Supplementary Note: Sequential mutation of a two-helix minibinder against a plasmid stabilization protein

The target was a plasmid stabilization protein from Pseudomonadota, and the sequence used may be a single domain of it. Proteins of this name are typically the toxin half of toxin–antitoxin pairs that help bacteria retain plasmids.

Target sequence: MRLVQWSNDALDDLEKQIVHIAMDNATAARQVAKRIRETGDALKEFATGRPGRVSGTYEKSVNRLPYIIVYALNDGDTVLTILRVVHTARNWPEDDWPER

The site on the target combined a short strand, Leu3 to Trp6, with helical surface between Asn8 and Arg37, plus Lys44. Its character changed from one part to another. Asp12 and Glu15 made one part acidic, whereas Arg30, Lys34, Arg37 and Lys44 made another basic. Between them lay small or nonpolar residues, including Leu11, Leu14, Ile18, Ala22, Ala26, Ala29 and Ala33. The strand offered Leu3, Trp6 and exposed backbone.

The binder was an 80-residue minibinder with two helices joined by a loop. In the starting model, helix 1 faced the acidic part of the target through Arg12, Lys15 and Lys19. Helix 2 crossed the alanines and the basic part, and reached the strand through Gln66 and Gln69.

Starting binder sequence: DEEEELERLKRRAFKILEKLKELIKKIISNNDNDHHSNNDDHHDDDDDIDELIEVIIEMLEIFLDQMEQQYKKYIKEEEE

Modelled complex:
């Protein structure tokens, strides 16, 4: 199994999106938060994402939700760093992506 | 630097907890004012509170795991 860590940008993305949903729909907020956590945890065993839009990144879709986890593999694939949590229906902040 | 990162993680976790606490307070305040089971309210406010508690748990799992990793880095740096 590999170590999964969350970047500060990914934590900020998560906070912003989950609190936003919770303001209007507690059930949806729980469902989204749980699904994102589970998807991130599953990457410990299998990094099943596709090559991402940003060179050097991968993207894992959160099943049945409009969210993508963007991550990178480091240290000979022993560390997986979640870089961003992106809502697929919103603008992709191309200028805000960390460089590899 | 590792100490600064750990403090940043703590502030993020606290900020999220405060926002979720305010949402729960809002639900509880409405429930106290309308504890008489407002006849048009088929949505159970207790269910909303339960859902928000679960959100807190899910978010805390992520943040606590990340804080643990950052704490290990901090201890490692101090030993050097």
């Amino acid at each position: 199994m590999r170590l999964v860590q969350w970047s500060n940008d990914a934590l900020d993305d998560l906070e912003k999106q989950i609190v936003h949903i919770a303001m209007d729909n507690a059930t949806a907020a729980r469902q989204v938060a749980k699904r994102i956590r589970e998807t991130g945890d599953a990457l410990k065993e299998f990094a099943t994402g596709r090559p991402g839009r940003v060179s050097g990144t991968y993207e894992k879709s959160v099943n049945r939700l409009p969210y993508i986890i963007v991550y990178a593999l480091n240290d000979g694939d022993t560390v997986l760093t979640i870089l961003r949590v992106v809502h697929t229906a919103r603008n992709w902040p191309e200028d805000d992506w960390p460089e590899r | 630097d590792e100490e600064e990162e750990l403090e940043r993680l703590k502030r993020r976790a606290f900020k999220i907890l405060e926002k979720l606490k305010e949402l729960i307070k809002k639900i509880i305040s409405n429930n106290d004012n309308d504890h008489h089971s407002n006849n048009d309210d088929h949505h159970d406010d207790d269910d909303d509170i339960d859902e928000l508690i679960e959100v807190i748990i899910e978010m805390l799992e992520i943040f606590l795991d990340q804080m643990e990793q950052q704490y290990k880095k901090y201890i490692k740096e101090e030993e050097e």

All structures and all effects described here were computed by structure prediction, and none has been tested in an experiment. Each mutant was built on the best design so far, called the baseline, and compared with it.

1. The predicted effect of combining K15R and M59L on binding was positive, and this mutant became the baseline. Binder residue 15, on helix 1, faced target Glu15. Lysine had packed against that residue and formed a salt bridge with it; arginine kept the salt bridge. On helix 2, Leu59 covered target Leu14 and Ile18 just as Met59 had. The contacts did not explain the gain, and the two mutations were not separated.

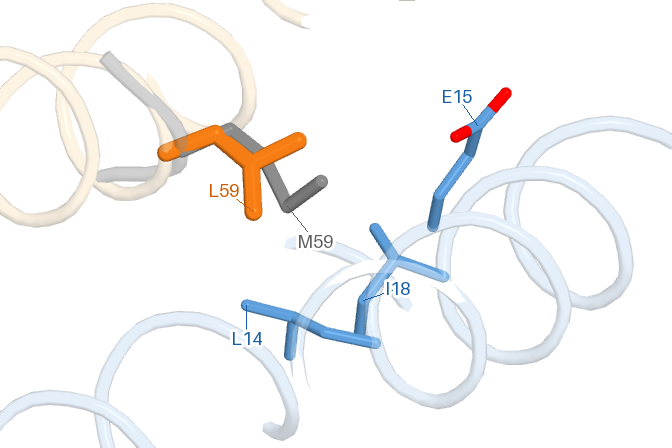
Close-up of M59L, with the old side chain in gray, the new one in orange and target residues Leu14, Glu15 and Ile18 in blue. The close-ups each come from a single predicted structure, whose polar contacts are dashed; the text counts only contacts that most of the models share.

2. The mutant carrying E5K and E58K was assessed next, and it was predicted to underperform the baseline by a wide margin; the baseline was kept. Binder Glu5 had made only slight contact with target Asn8. Glu58, on helix 2, had packed on target Ala33 and Lys34 and paired with Arg37. The mutant's model was too uncertain for its new contacts to be read. A likely contributor was charge, since Lys58 would face target Lys34 and Arg37 with a like charge.

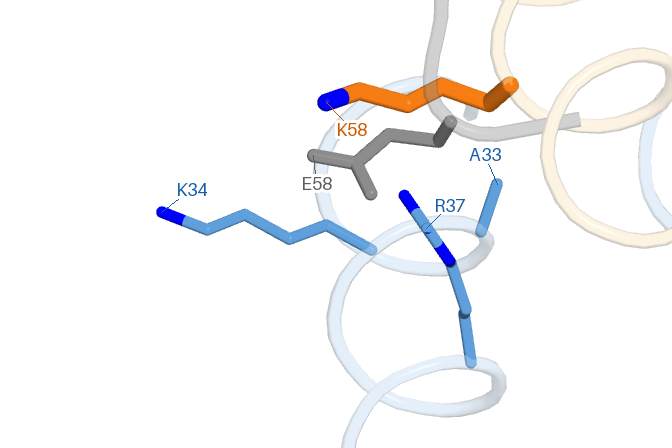
Close-up of E58K with target residues Ala33, Lys34 and Arg37.

3. In terms of binding, I16V was predicted to be an improvement over the baseline, and it was carried forward. Residue 16 sat on helix 1 of the binder against target Glu15, and valine packed there as isoleucine had. Because this mutation was made alone, the predicted gain belonged to it. The side chain became slightly smaller while staying nonpolar, but the unchanged contact did not show why that helped.

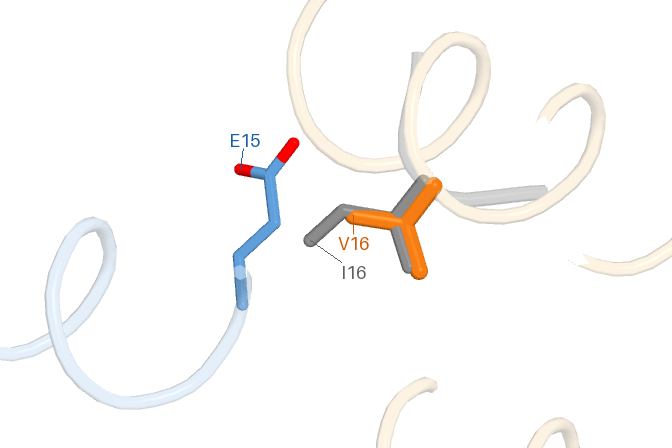
Close-up of I16V with target residue Glu15.

4. Introducing D48F together with Q69A was predicted to give much looser binding, so the baseline stayed in place. On helix 2, Phe48 packed on target Asn25 and Ala26, where Asp48 had touched only Ala26. Ala69 still packed on the target strand, at Leu3 and Gln5, but the hydrogen bond from the Gln69 side chain to the backbone of Val4 was gone. Elsewhere, binder Glu58 lost its salt bridge with target Arg37, while binder Glu61 and Asp65 gained salt bridges with that arginine. The loss of the strand hydrogen bond may have contributed, though the effects of the two mutations could not be separated.

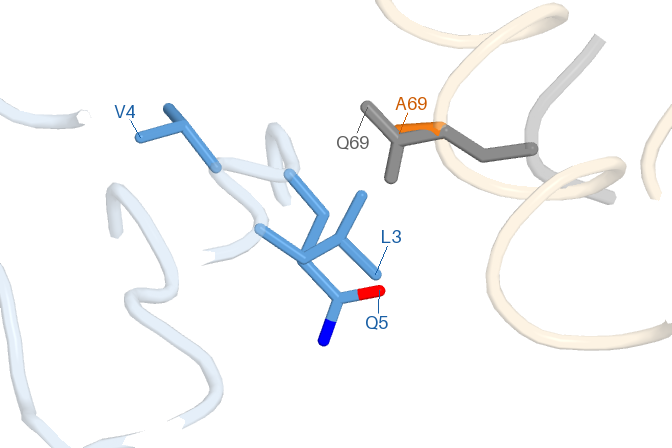
Close-up of Q69A with target residues Leu3, Val4 and Gln5.

5. For the variant with R12H and Q66M, binding to the target was predicted to deteriorate severely, and the baseline was retained. Binder Arg12 had packed on target Leu11 and formed salt bridges with Asp12 and Glu15. Gln66 had packed on target Gln5 and Trp6, with its side chain hydrogen-bonded to the backbone of Trp6. No dependable arrangement emerged for the mutant. Both replacements probably gave up polar partners: histidine carries less positive charge than arginine, and methionine cannot replace the amide's hydrogen bond.

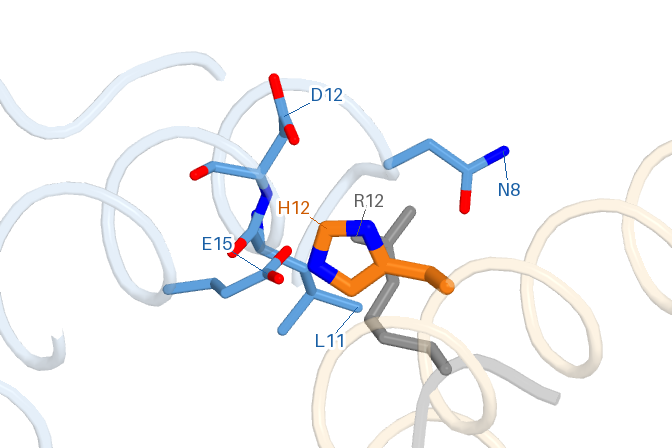
Close-up of R12H with target residues Asn8, Leu11, Asp12 and Glu15.

6. The predicted effect of E51D with F63L on binding was positive, and the pair entered the baseline. Asp51, on helix 2, kept the packing of Glu51 on target Ala26, Thr27 and Arg30 and its salt bridge with Arg30, and it added a hydrogen bond to Thr27. Leu63 packed on target Leu11, as Phe63 had. The side chain of binder Gln66 also gained a hydrogen bond to the backbone of target Val4. These added polar contacts may account for the gain, but it could not be assigned to either mutation.

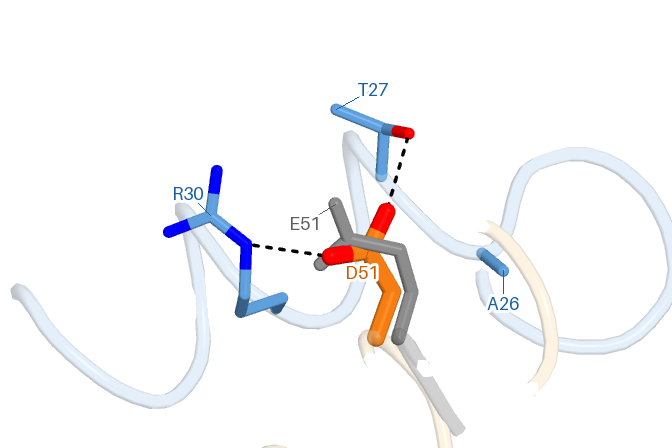
Close-up of E51D with target residues Ala26, Thr27 and Arg30.

7. The mutant combining R12F and L20D was assessed and was predicted to fall far short of the baseline, which was left unchanged. Arg12 had again been packed on target Leu11 and paired with target Asp12 and Glu15. Leu20, also on helix 1, had only grazed target Val19 and Ala22. The model gave no trustworthy placement for the new side chains. Phenylalanine has no charge to offer the two target acids, which probably hurt, although the new aspartate near nonpolar residues may have hurt as well.

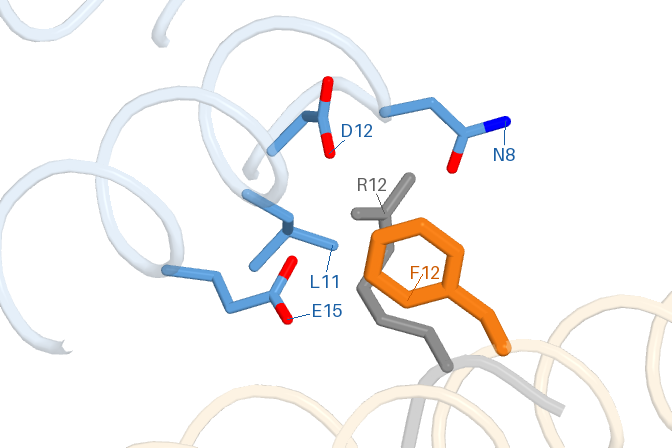
Close-up of R12F with target residues Asn8, Leu11, Asp12 and Glu15.

8. In terms of binding, the combination of H35G, V55T, E61T and E79A was predicted to be an improvement over the baseline, and all four mutations were carried forward. Thr55, on helix 2, still packed on target Ala29, and its side chain formed a hydrogen bond to the backbone of Arg30 in place of valine's packing there. Thr61 packed on target Arg37, as Glu61 had. Residue 35 in the loop and residue 79 near the end of helix 2 had no steady target contact before or after. The new hydrogen bond from Thr55 was the clearest change at the interface, but the gain was shared among four mutations.

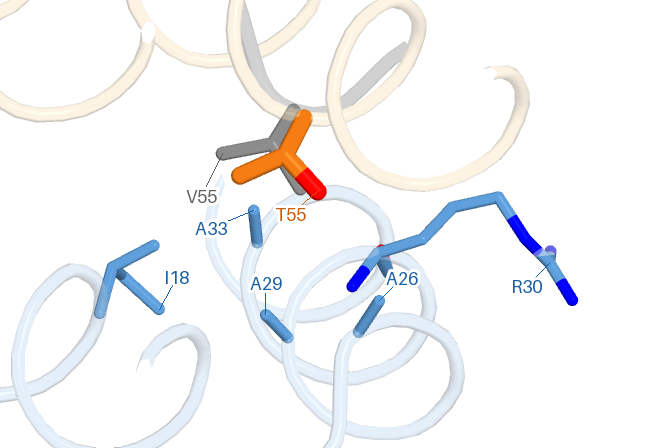
Close-up of V55T with target residues Ile18, Ala26, Ala29, Arg30 and Ala33.

9. Introducing R15Y and V16N was predicted to give much looser binding, and the baseline did not change. Tyr15 made only marginal contact with target Glu15, where Arg15 had packed and formed a salt bridge. Asn16 still packed on that glutamate. Binder Lys19 also lost its salt bridge with target Glu15, and binder Gln66 lost its hydrogen bond to the backbone of Val4. The loss of positive charge facing Glu15 was a plausible cause, with the contribution of V16N unresolved.

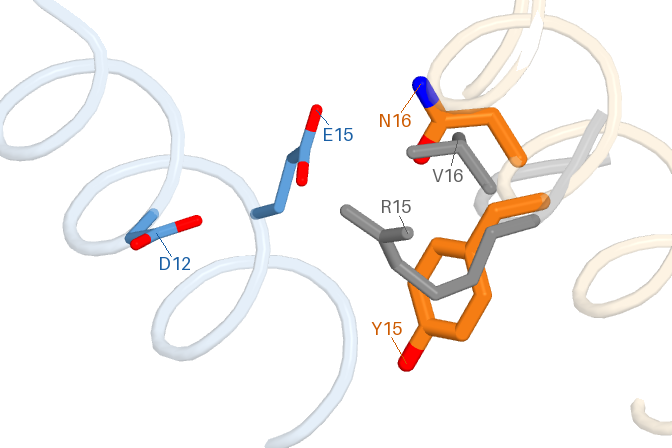
Close-up of R15Y and V16N with target residues Asp12 and Glu15.

10. For the variant with E58S and D65E, binding was predicted to persist essentially unchanged, and the baseline was kept. Ser58 packed only on target Ala33, giving up the contacts of Glu58 with Lys34 and Arg37, including the salt bridge with Arg37. Glu65 kept the salt bridge of Asp65 with target Lys44 but came near the like-charged Asp41 of the target. The lost contacts therefore carried no visible net cost, perhaps because a small, neutral serine at least introduced no repulsion beside the basic residues.

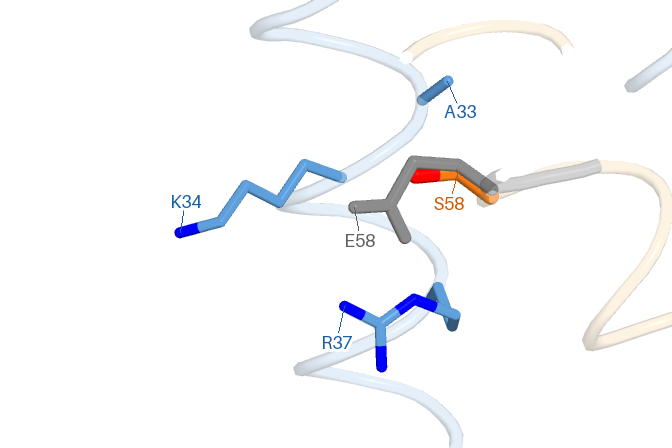
Close-up of E58S with target residues Ala33, Lys34 and Arg37.

11. The predicted effect of R12K, E54S, E58Q and L63H on binding was strongly negative, so the baseline stood. Arg12 had packed on target Leu11 and Asp12 and paired with Asp12 and Glu15. Glu54 and Glu58 had formed salt bridges with target Arg30 and Arg37, respectively, and Leu63 had packed on target Leu11. The new contacts could not be resolved. Lysine preserved the charge at position 12, so the removal of two acids near target arginines and the placing of a polar ring against Leu11 were likelier contributors, none of them isolated.

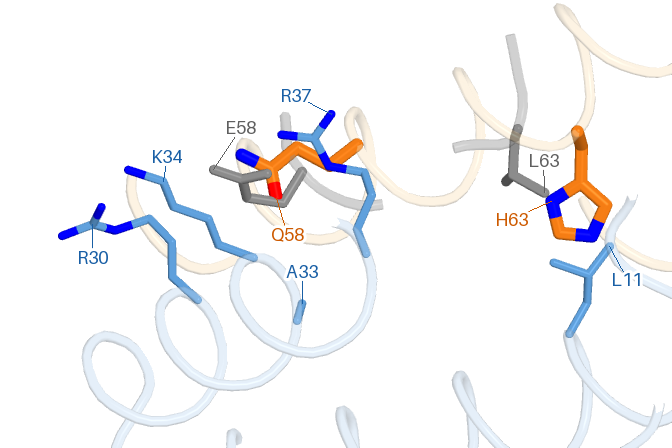
Close-up of L63H and E58Q with target residues Leu11, Arg30, Ala33, Lys34 and Arg37.

12. The mutant bearing T55R and Q66S was assessed and was predicted to underperform the baseline by a large margin; it was not adopted. Thr55 had packed on target Ala29 and hydrogen-bonded to the backbone of Arg30. Gln66 had packed on target Gln5 and Trp6 and hydrogen-bonded to the backbone of Val4 and Trp6. The mutant's interface could not be modelled reliably. A long, positively charged arginine near target Arg30 was probably unfavorable, and the shorter Ser66 may have failed to reach the strand.

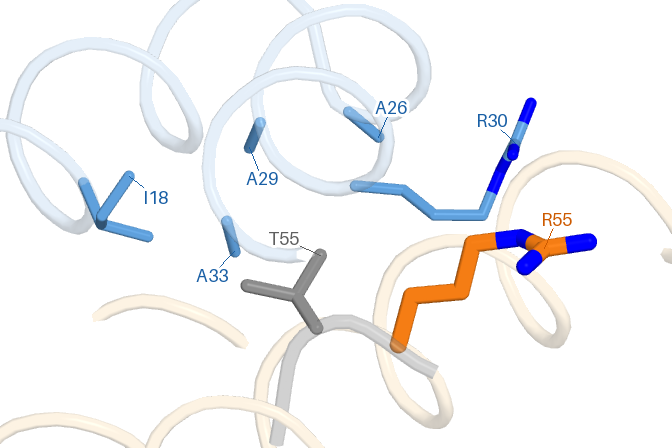
Close-up of T55R, laid onto the earlier design's pose, with target residues Ile18, Ala26, Ala29, Arg30 and Ala33.

13. In terms of binding, D48W was predicted to be a step backward from the baseline, which remained as before. Asp48, on helix 2, had packed on target Ala26, whereas Trp48 made only fleeting contact with it. As a single mutation, it could be held responsible for the predicted loss. The bulk of tryptophan was probably hard to accommodate beside the small alanine.

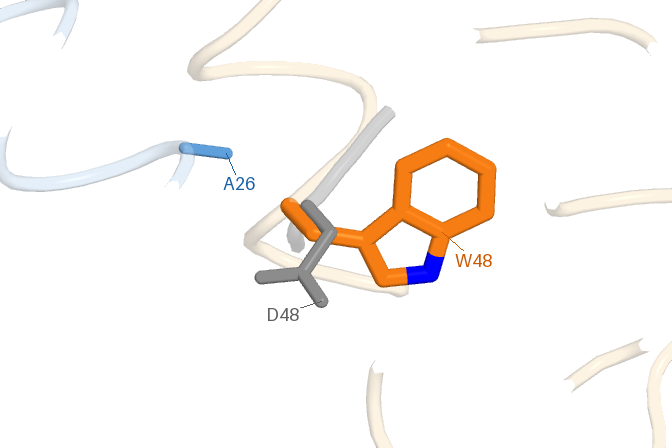
Close-up of D48W with target residue Ala26.

14. Introducing K19Y, L23F, L59M and D65S together was predicted to leave binding steady, and the baseline was not replaced. Tyr19 exchanged the salt bridge of Lys19 with target Glu15 for a hydrogen bond and packed on Glu15 and Val19. Phe23 added Val19 to the contacts Leu23 had made with target Ala22 and Met23. Met59 packed on target Glu15 and Ile18 instead of Leu14 and Ile18, and Ser65 lost the salt bridge with Lys44. Binder Val16 also lost its packing on Glu15, and Gln66 its hydrogen bond to the backbone of Val4. Added aromatic packing may have offset the lost contacts.

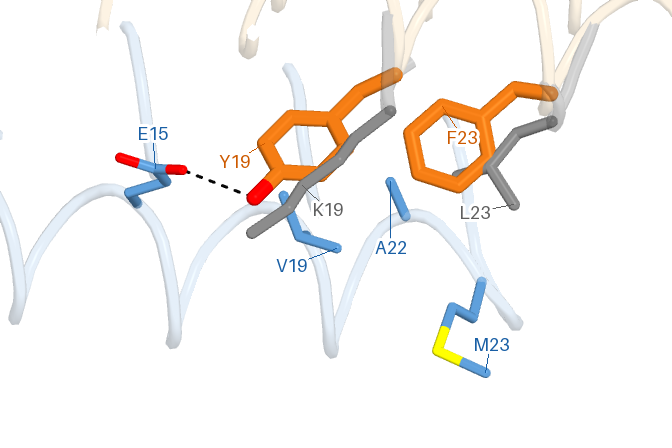
Close-up of L23F and K19Y with target residues Glu15, Val19, Ala22 and Met23.

15. For the variant with L52F, E54R, I62E and L63I, binding to the target was predicted to deteriorate sharply, and the baseline was kept. Leu52 had packed on target Ala26, Glu54 had paired with Arg30, Ile62 had packed on Trp6 and Arg37, and Leu63 had packed on Leu11. No reliable set of replacement contacts was obtained. Arg54 would set like charges against each other at target Arg30, a probable part of the loss, though any of the four mutations could have contributed.

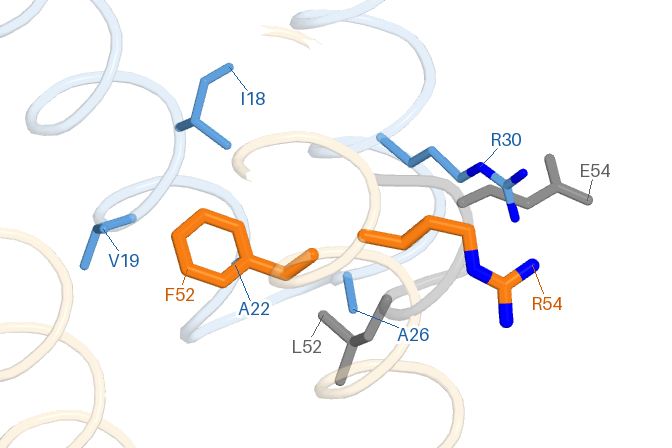
Close-up of L52F and E54R with target residues Ile18, Val19, Ala22, Ala26 and Arg30.

16. The predicted effect of R12N with I62Y on binding was strongly negative, and the baseline was unaltered. Arg12 had linked helix 1 to target Leu11, Asp12 and Glu15, while Ile62, on helix 2, had packed on target Trp6 and Arg37. The placement of both new side chains remained uncertain. Asparagine is shorter than arginine and uncharged, so it probably could not satisfy the two target acids. The share due to Tyr62 was unknown.

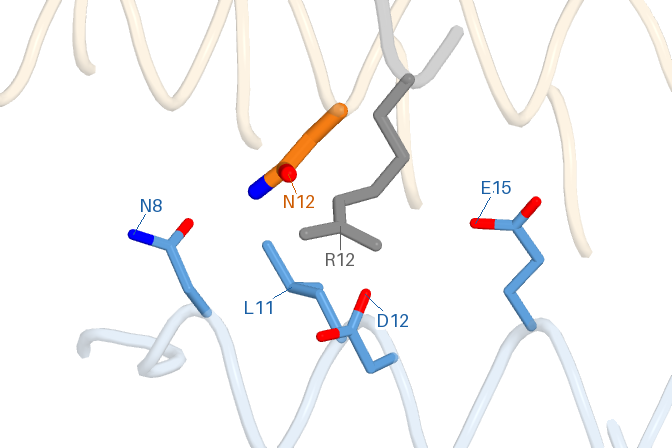
Close-up of R12N, laid onto the earlier design's pose, with target residues Asn8, Leu11, Asp12 and Glu15.

17. The mutant with E58K and T61V was assessed, and it was predicted to fall well below the baseline, which was retained. Glu58 had packed on target Ala33, Lys34 and Arg37 and formed a salt bridge with Arg37; Thr61 had packed on the same arginine. The modelled complex was too uncertain to show what replaced these contacts. Lys58 probably repelled the neighboring target Lys34 and Arg37, but T61V could not be excluded as a contributor.

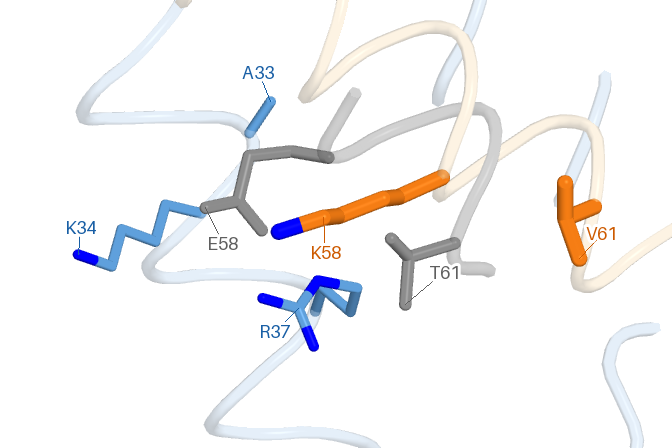
Close-up of E58K and T61V with target residues Ala33, Lys34 and Arg37.

18. In terms of binding, K21E was predicted to be neither a gain nor a loss relative to the baseline, and it was not carried forward. Residue 21 lay on helix 1 of the binder without steady contact with the target, and this was true of both lysine and glutamate. The absence of a nearby partner probably explained why even a reversal of charge had little effect.

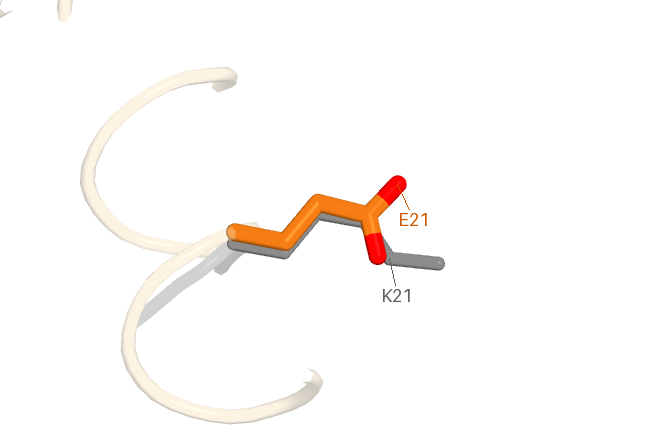
Close-up of K21E, with no target residue close enough to be drawn.

19. Introducing E5Y, L52F, D65W and K73R was predicted to give much looser binding, and the baseline was kept. Glu5 had hydrogen-bonded to target Asn8, Leu52 had packed on Ala26, Asp65 had paired with Lys44, and Lys73 had just touched Gln5. The mutant yielded no dependable interface. Three of the replacements were bulky aromatics, which may have been difficult to fit, but nothing identified which mutation mattered most.

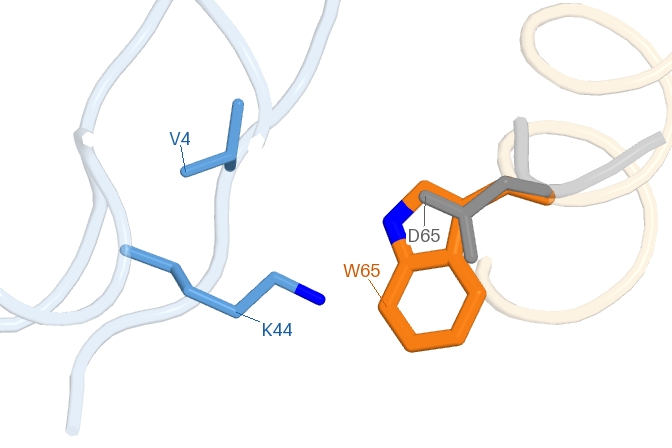
Close-up of D65W with target residues Val4 and Lys44.

The overall best design was the mutant of paragraph 8, which combined K15R, I16V, H35G, E51D, V55T, M59L, E61T, F63L and E79A. It was predicted to bind far better than the starting design.

Final binder sequence: DEEEELERLKRRAFRVLEKLKELIKKIISNNDNDGHSNNDDHHDDDDDIDDLIETIIELLTILLDQMEQQYKKYIKEEAE

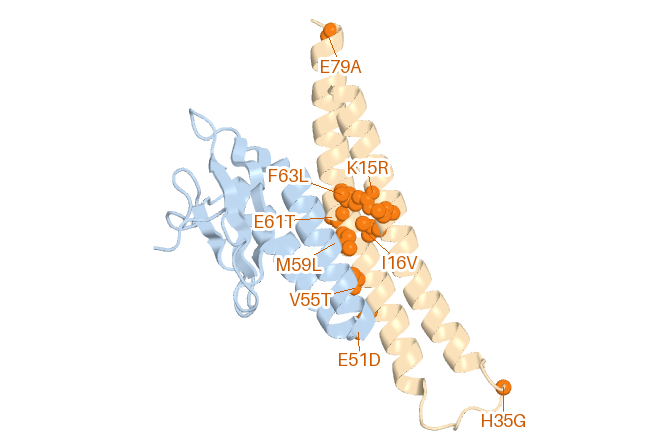
The whole final complex, with the target in pale blue, the binder in pale orange and the side chains that differ from the start shown as orange spheres.

What this target wants from a binder, as far as the predictions show, is charge that complements each part of the site. Against target Asp12 and Glu15, they favored basic residues at binder positions 12 and 15. Every replacement of Arg12 accompanied a large predicted loss, though never alone. Lys19 also served there, but tyrosine was tolerated in a neutral combination. Against target Arg30, the predictions favored acids at positions 51 and 54. Position 58 was best kept free of positive charge: both mutants with lysine there fell sharply, whereas serine appeared in a neutral one.

Along the nonpolar part of the site, the predictions favored compact side chains: valine at 16, and leucine at 52, 59 and 63. The aspartate at 48 was better than tryptophan, the clearest warning against bulk beside target Ala26. At position 55, threonine combined small size with a hydrogen bond to the target backbone.

At the strand, glutamine at 66 and 69 supplied side-chain hydrogen bonds to the backbone, and isoleucine at 62 covered target Trp6. Changes at these positions coincided with large predicted losses, but always alongside other mutations. The salt bridge from position 65 to target Lys44 seemed dispensable, since serine there was part of a neutral mutant. Position 21, which had no steady contact, offered little to gain or lose.